# A minibinder interface on a PilZ domain-containing protein from Azospirillum

The surface that the binder covered on this Azospirillum PilZ domain-containing protein was made up of a helix, the strands lying beside it and the adjoining loops. The binder, a 68-residue miniprotein, laid its first and third helices across that surface.

The target sequence, which may be one domain of the full protein, was: MPKFDLYVVRPPEGSATVTAIPEDKQQSSQAALRNLSRAGCVVKPLGDIDLSFVKKSEAQIKLELVVRQMFAASAYKPPVSIVW

The starting design was: MSKEEKVDRISQLMPEAVAKGYGEGSPEAERLIREAEEIAKDSPDVRKSLRVLLNIAEVIAEERRANS

Here is the predicted structure of the unmutated complex.
Amino acid sequence: MPKFDLYVVRPPEGSATVTAIPEDKQQSSQAALRNLSRAGCVVKPLGDIDLSFVKKSEAQIKLELVVRQMFAASAYKPPVSIVW
Amino acid sequence: MSKEEKVDRISQLMPEAVAKGYGEGSPEAERLIREAEEIAKDSPDVRKSLRVLLNIAEVIAEERRANS
Repeated sequence: MPKFDLYVVRPPEGSATVTAIPEDKQQSSQAALRNLSRAGCVVKPLGDIDLSFVKKSEAQIKLELVVRQMFAASAYKPPVSIVW
Repeated sequence: MSKEEKVDRISQLMPEAVAKGYGEGSPEAERLIREAEEIAKDSPDVRKSLRVLLNIAEVIAEERRANS
């Protein structure tokens, strides 16, 4: 089921990134998010996106594309990182 | 319009809204957001997706203000 929980991760220096966590990897990814928070990153939930009406492989590509396009449109340079 | 078509259209509108200055009082960006909201209004799943994209747009707006 192509449902993703999204978070913004803002390091103490440098640019924010968006992390998308597929539903079936929530437990392992939460440990990684806690480690980032301990290292001084601000981690905030953005909500979940349900793309169950598209194929799982296409859902990841669509989500990455729209997020990259939004950051590019801002002239804001940091690479968008989407972790699956 | 199917849910997929709605999300595809919203995915085209959101980068444009950012480009037009979302979060900076831009009437053009506000119009694009209203269009996205109208597309999503009768589908809860699409409305949730739109809200996440709006949250991302706000992150971008915050970054732009911090780097002004």

Binder helix 1 ran from the target's loop residues F53 and V54 along the target helix, past K62, V66 and M70, to S74. Binder helix 3 met the same target helix and also crossed the strands carrying target L6 to R10 and L46 to D50. All structures and binding outcomes described here were computed from models of the complex, and none was measured. Each variant was built on the working design, meaning the best design up to that point, and was compared with it.

## The target helix and the neighbouring strands

The change A19M was predicted to leave affinity for the target about as it was. Binder A19, in helix 1, only grazed target A73, and methionine did the same. The longer side chain apparently found little extra surface to cover at this edge of the interface, and the starting design remained the working design.

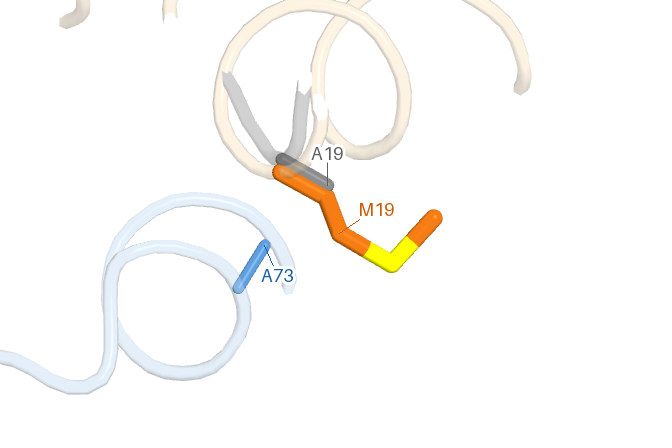
A19M beside target A73, with the old side chain in gray, the new one in orange and the target residue in blue. Dashes in these pictures mark polar contacts in a single prediction; the description keeps to bonds found in a majority of the models.

L53R had no appreciable effect on modelled binding. In binder helix 3, the leucine had rested against target V66 and M70, whereas arginine kept only M70. Elsewhere, binder I56 gained target L46 and F71, and binder E62 formed a salt bridge with target K44, while binder K3 and V7 lost target F53. These gains and losses may have cancelled, with the aliphatic stem of arginine partly standing in for leucine. The change was not kept.

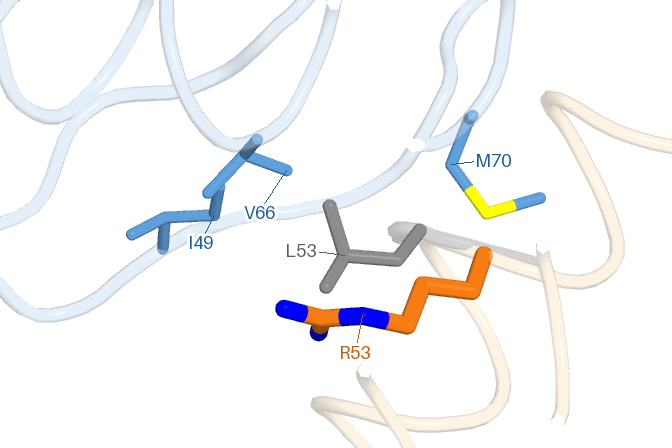
L53R with target I49, V66 and M70.

For M14S, the prediction was likely worse binding. Binder M14 had lain against target M70, but serine made no lasting contact and the binder shifted on the target. In the new pose, binder N55 reached target K44 and the backbone of P45, while binder K3 and V7 left target F53. A small polar side chain probably could not replace the nonpolar contact that helped to seat helix 1, and methionine was retained.

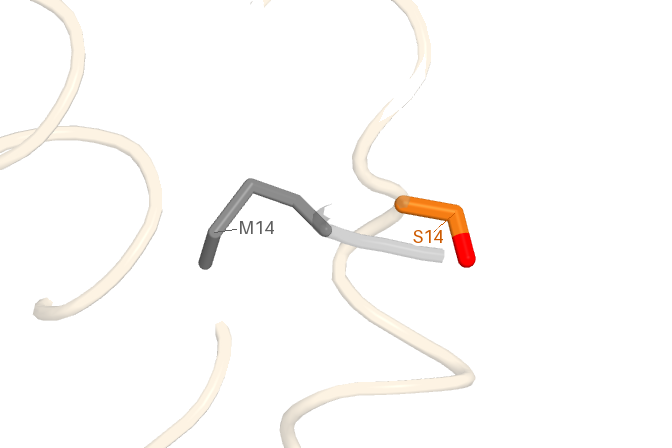
M14S, with the old binder laid onto the new pose and no target residue close enough to be drawn.

Together, A19L and V52H were predicted to weaken affinity greatly. Binder V52 had sat in helix 3 against target L6 and the strand from L46 to I49, but the variant could not be placed reliably on the target, so its contacts were unknown. Since position 19 had tolerated methionine, the more plausible cause was a polar histidine facing a largely nonpolar patch. Neither change was tested alone, however, and both were discarded.

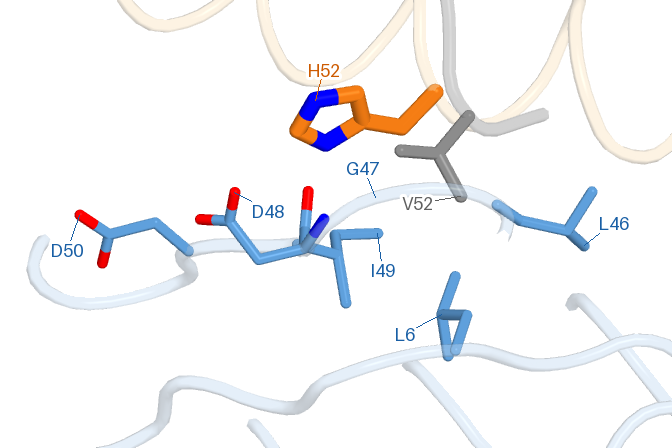
V52H with target L6 and the strand from L46 to D50.

A19Y was essentially neutral for computed binding. Like alanine and methionine before it, tyrosine only brushed target A73. That such different side chains behaved alike suggested that binder position 19 lay outside the working part of the interface, and alanine stayed.

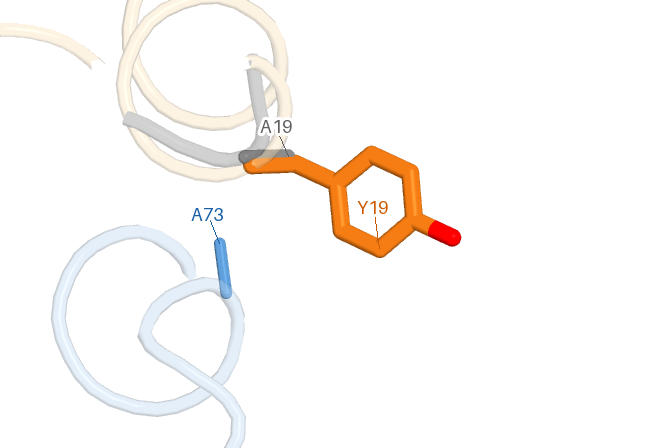
A19Y beside target A73.

A57F came out of the modelling as likely to bind less well. Binder A57, in helix 3, had made only glancing contact with target M70, and with phenylalanine there was no dependable model of the complex. The ring may have lacked room, either against the target or within the binder itself, although no contacts were available to confirm this. The change was dropped.

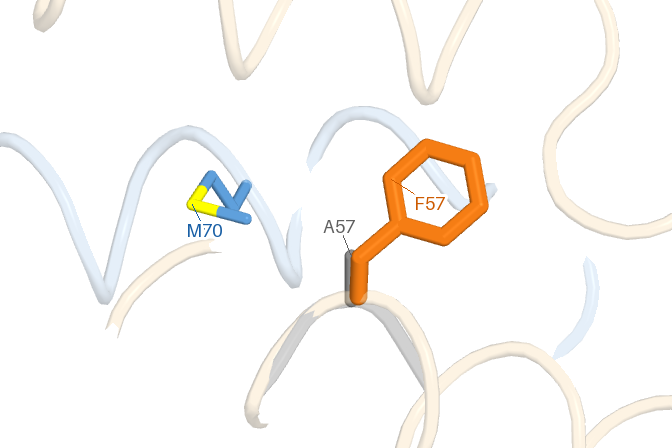
A57F beside target M70.

## The rim of the helical face and the strand edge

N67S left predicted affinity about where it had been. Binder N67, at the end of helix 3, had skimmed target Y76, and serine had no persistent partner. There was evidently little to lose by exchanging one small polar residue for another here, and the working design was unchanged.

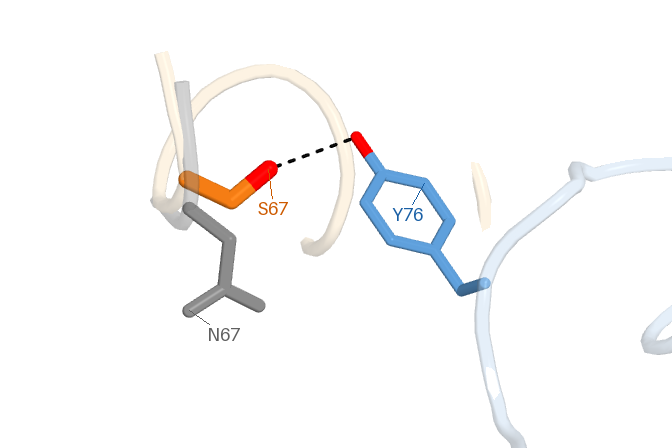
N67S beside target Y76.

P15I had no clear effect on the modelled interaction. Isoleucine lay against target Q69 and M70, as the binder's proline had, but binder M14 lost target M70 and binder L53 lost target V66. Replacing a proline within a helix can restore backbone hydrogen bonding, yet any such benefit may have been offset by looser packing nearby. Proline was kept.

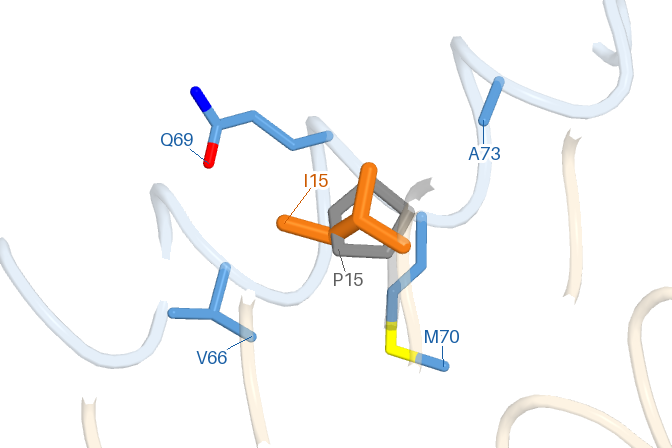
P15I with target V66, Q69, M70 and A73.

With N55I, poorer binding was expected. Binder N55 had formed a hydrogen bond to the backbone of target L46. Isoleucine replaced this with nonpolar contact to the same residue, which binder I56 now also touched. The exposed backbone of a strand offers polar groups that a hydrocarbon side chain cannot satisfy, so the added packing probably failed to repay the lost bond. Asparagine stayed in place.

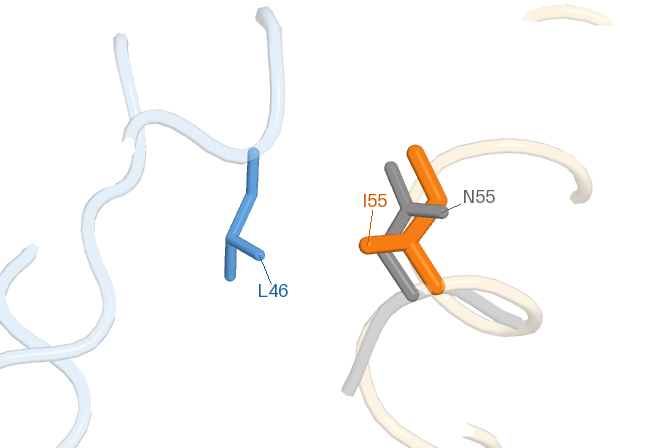
N55I beside target L46.

M14F sharply weakened predicted affinity and was rejected. Whereas the binder's methionine had nestled against target M70, the phenylalanine variant had no trustworthy placement on the target. Taken with M14S, this suggested that position 14 needed both nonpolar reach and a suitable shape. A flexible, unbranched methionine can adapt to a space that serine leaves empty and that a rigid ring may overfill.

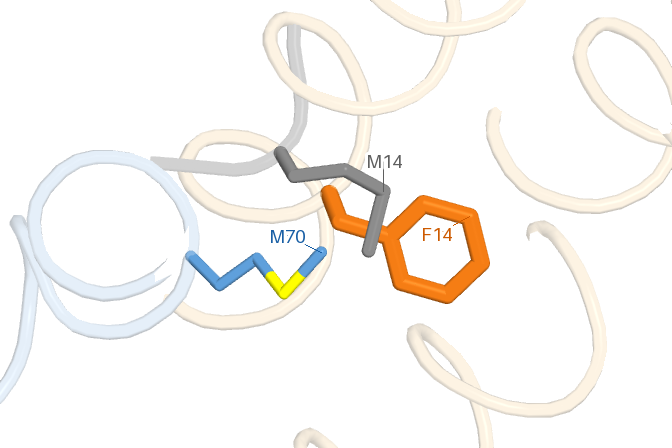
M14F beside target M70.

## The target's F53 loop and the helix that follows it

D45H was computed to be neither favorable nor unfavorable. Binder D45, in helix 3, had placed its negative charge near that of target D50, and histidine removed this pairing while making direct contact with D50. The repulsion was therefore probably mild, perhaps because water screened it, and the change was not adopted.

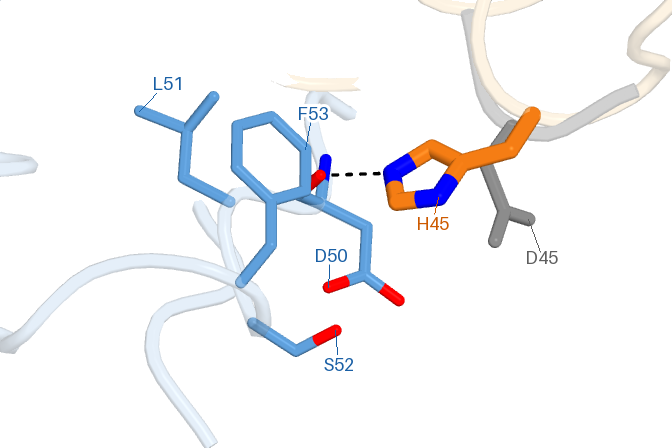
D45H with target D50, L51, S52 and F53.

For P15V, the model indicated that binding was likely unchanged. Valine behaved as isoleucine had: it preserved the contacts with target Q69 and M70, while binder M14 lost target M70 and binder L53 lost target V66. Position 15 thus seemed to accept modest branched side chains without profiting from them, and proline again remained.

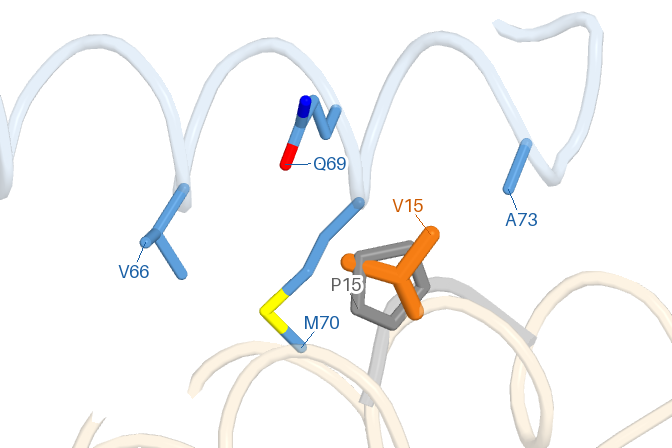
P15V with target V66, Q69, M70 and A73.

The pair K3V and P15W lowered predicted affinity. Binder K3 had leaned on target F53, and binder P15 on target Q69 and M70, but the position of the new variant was too uncertain for contacts to be read. Tryptophan may have been too large for a site that accepted valine and isoleucine, or valine may have been too short to reach the target loop. The two effects could not be separated, and neither change was kept.

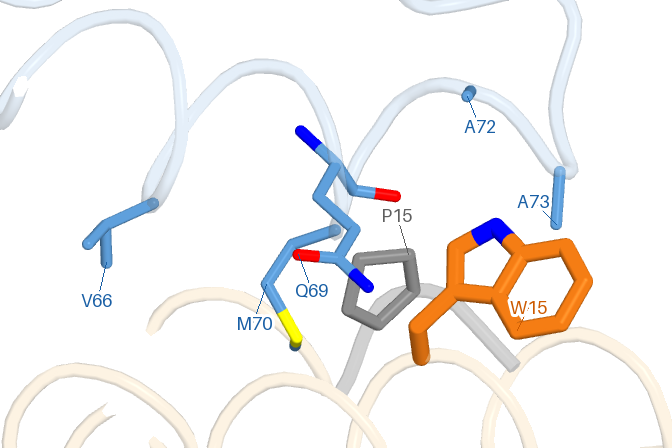
P15W with target V66, Q69, M70, A72 and A73.

## The groove between strand and helix

S49F was strongly favorable for modelled binding. Binder S49, in helix 3, had scarcely reached target I49 and D50, whereas phenylalanine settled against target I49. Binder I56 also gained target L46 and F71, and binder P15 gained target V66, although binder V52 lost target D48. The ring probably covered nonpolar surface that serine had left unused and helped both helices to sit more closely. This variant became the working design.

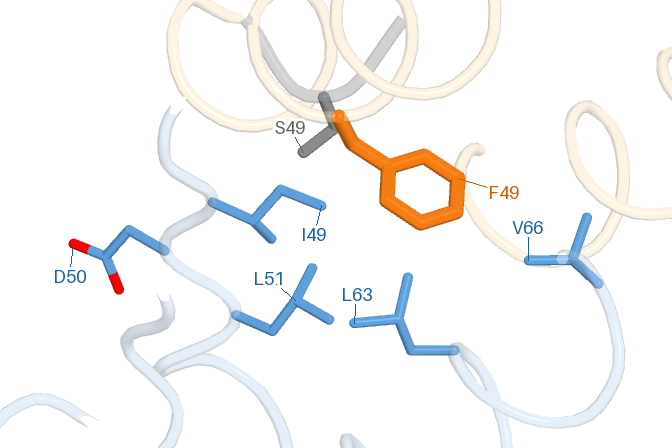
S49F with target I49, D50, L51, L63 and V66.

On that background, S11N with V52A was predicted to bind far less well. Asparagine at binder position 11 kept the contact with target V66. At position 52, valine had touched target L46, G47 and I49, but alanine reached only I49. Binder I56 lost target L46 and F71 and met the target's V18 instead, while binder D45 and F49 gained target F53 and L51, respectively. The contacts pointed to thinner packing over the strand as the cause, although a cost from S11N could not be excluded. Both changes were set aside.

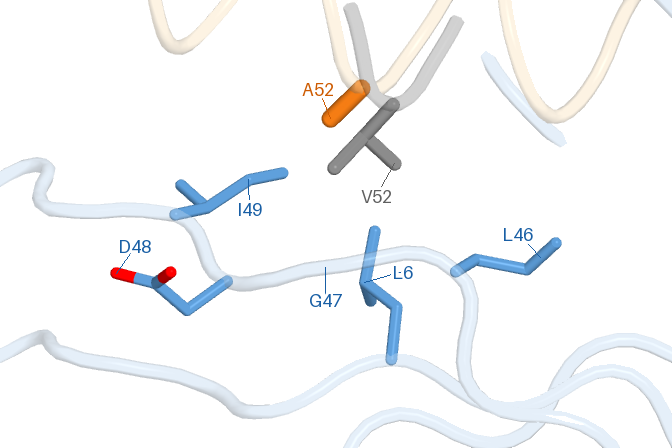
V52A with target L6, L46, G47, D48 and I49.

V52F with L53V improved predicted affinity for the target. Binder F52 kept target L46 and I49, gave up G47 and added L6 and L63, thereby spanning the target's strands and helix. Binder V53 preserved leucine's contacts with target V66 and M70. Binder F49 moved from target I49 to L63, and binder P15 lost target V66. The new ring may have filled the groove while its smaller neighbour made room, but the gain could be assigned only to the pair. Both changes joined S49F in the working design.

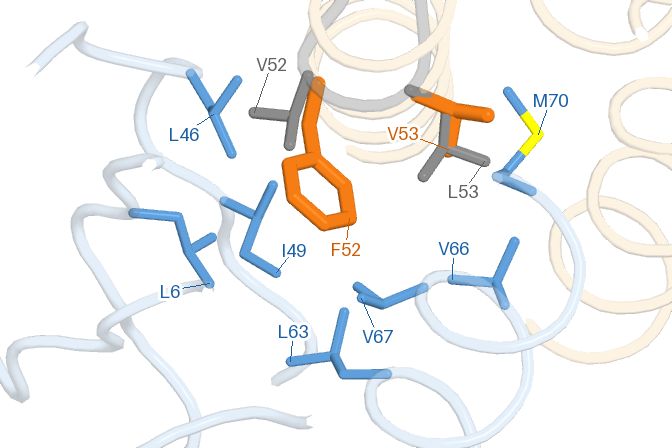
V52F and L53V with target L6, L46, I49, L63, V66, V67 and M70.

## The charged end of the target helix and the adjoining groove

E4S combined with P15V was strongly unfavorable in the model. Binder E4 had lain against target F53, V54 and K62 and formed a salt bridge with K62, despite the nearby negative charge of target E58. Serine offered only a hydrogen bond to K62. Binder V15 kept target Q69 and M70, but binder V18 lost M70 and binder K48 lost its salt bridge to target D48. New contacts from binder D45 and F49 evidently did not compensate. Because P15V alone had been neutral, albeit in the starting design, losing the reach and charge of glutamate was the likelier cause. The pair was not carried forward.

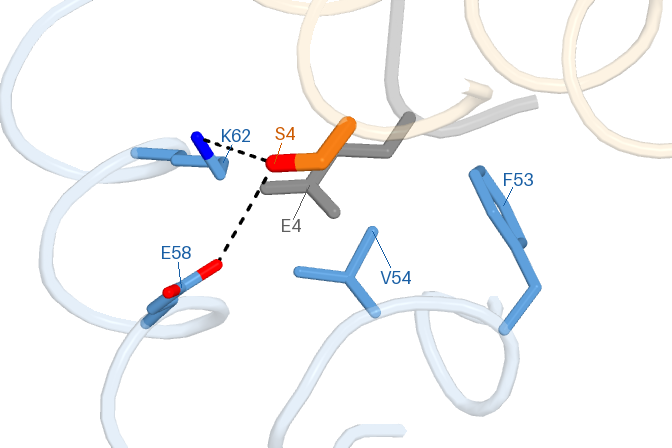
E4S with target F53, V54, E58 and K62.

For F52A, the prediction was much worse binding. The binder's ring had engaged target L6, L46, I49 and L63, of which alanine retained only I49. Binder F49 slipped from target L63 back to I49, binder I56 lost target L46, and target F53 exchanged binder E4 for D45. This single change isolated the importance of the side chain at position 52, which probably both filled the groove and held its neighbours in register. It did not establish how much of the earlier gain over valine had depended on L53V. Phenylalanine was retained.

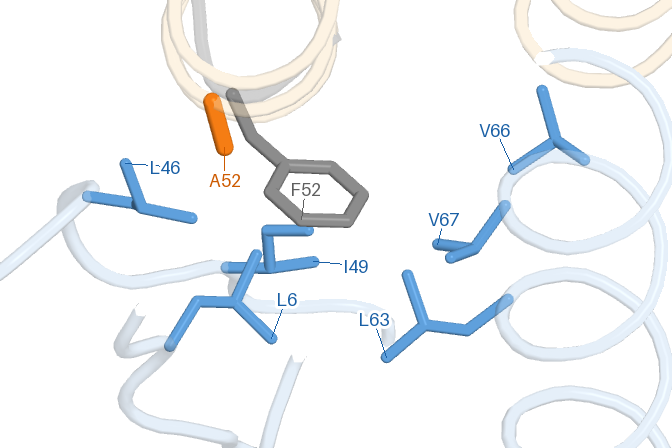
F52A with target L6, L46, I49, L63, V66 and V67.

## The interface as a whole

The best design overall carried S49F, V52F and L53V. It was predicted to bind far better than the starting design, and its interface was modelled with confidence.

Its sequence was: MSKEEKVDRISQLMPEAVAKGYGEGSPEAERLIREAEEIAKDSPDVRKFLRFVLNIAEVIAEERRANS

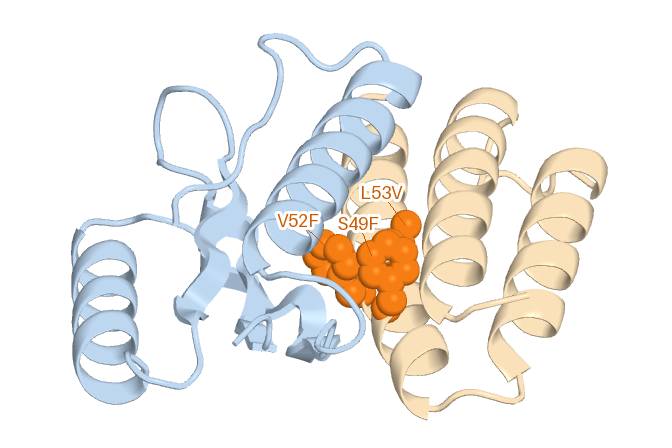
The whole final complex, with the target in pale blue, the binder in pale orange and the side chains that differ from the start as orange spheres.

Above all, the predictions favored large nonpolar side chains on binder helix 3, facing the groove lined by target L6, L46, I49 and L63. Phenylalanine served at binder positions 49 and 52, accompanied by valine at 53, while binder I56 and I60 covered target M70 and F71. Around this core, the predictions favored a flexible methionine at binder position 14 against target M70 and an asparagine at 55 able to hydrogen-bond to the backbone of target L46. With less certainty, they also favored a glutamate at binder position 4, paired with target K62.

The models argued against alanine at binder position 52, serine or phenylalanine at 14, a bulky ring at 57 and a purely nonpolar side chain at 55. Histidine at 52, tryptophan at 15 and serine at 4 were suspect as well, though each was tested only alongside another change. Little was gained or lost at binder positions 19, 45 and 67, or with modest branched residues at 15. What the predictions rewarded was filling the groove between the target's strands and helix while preserving the polar contacts along its border.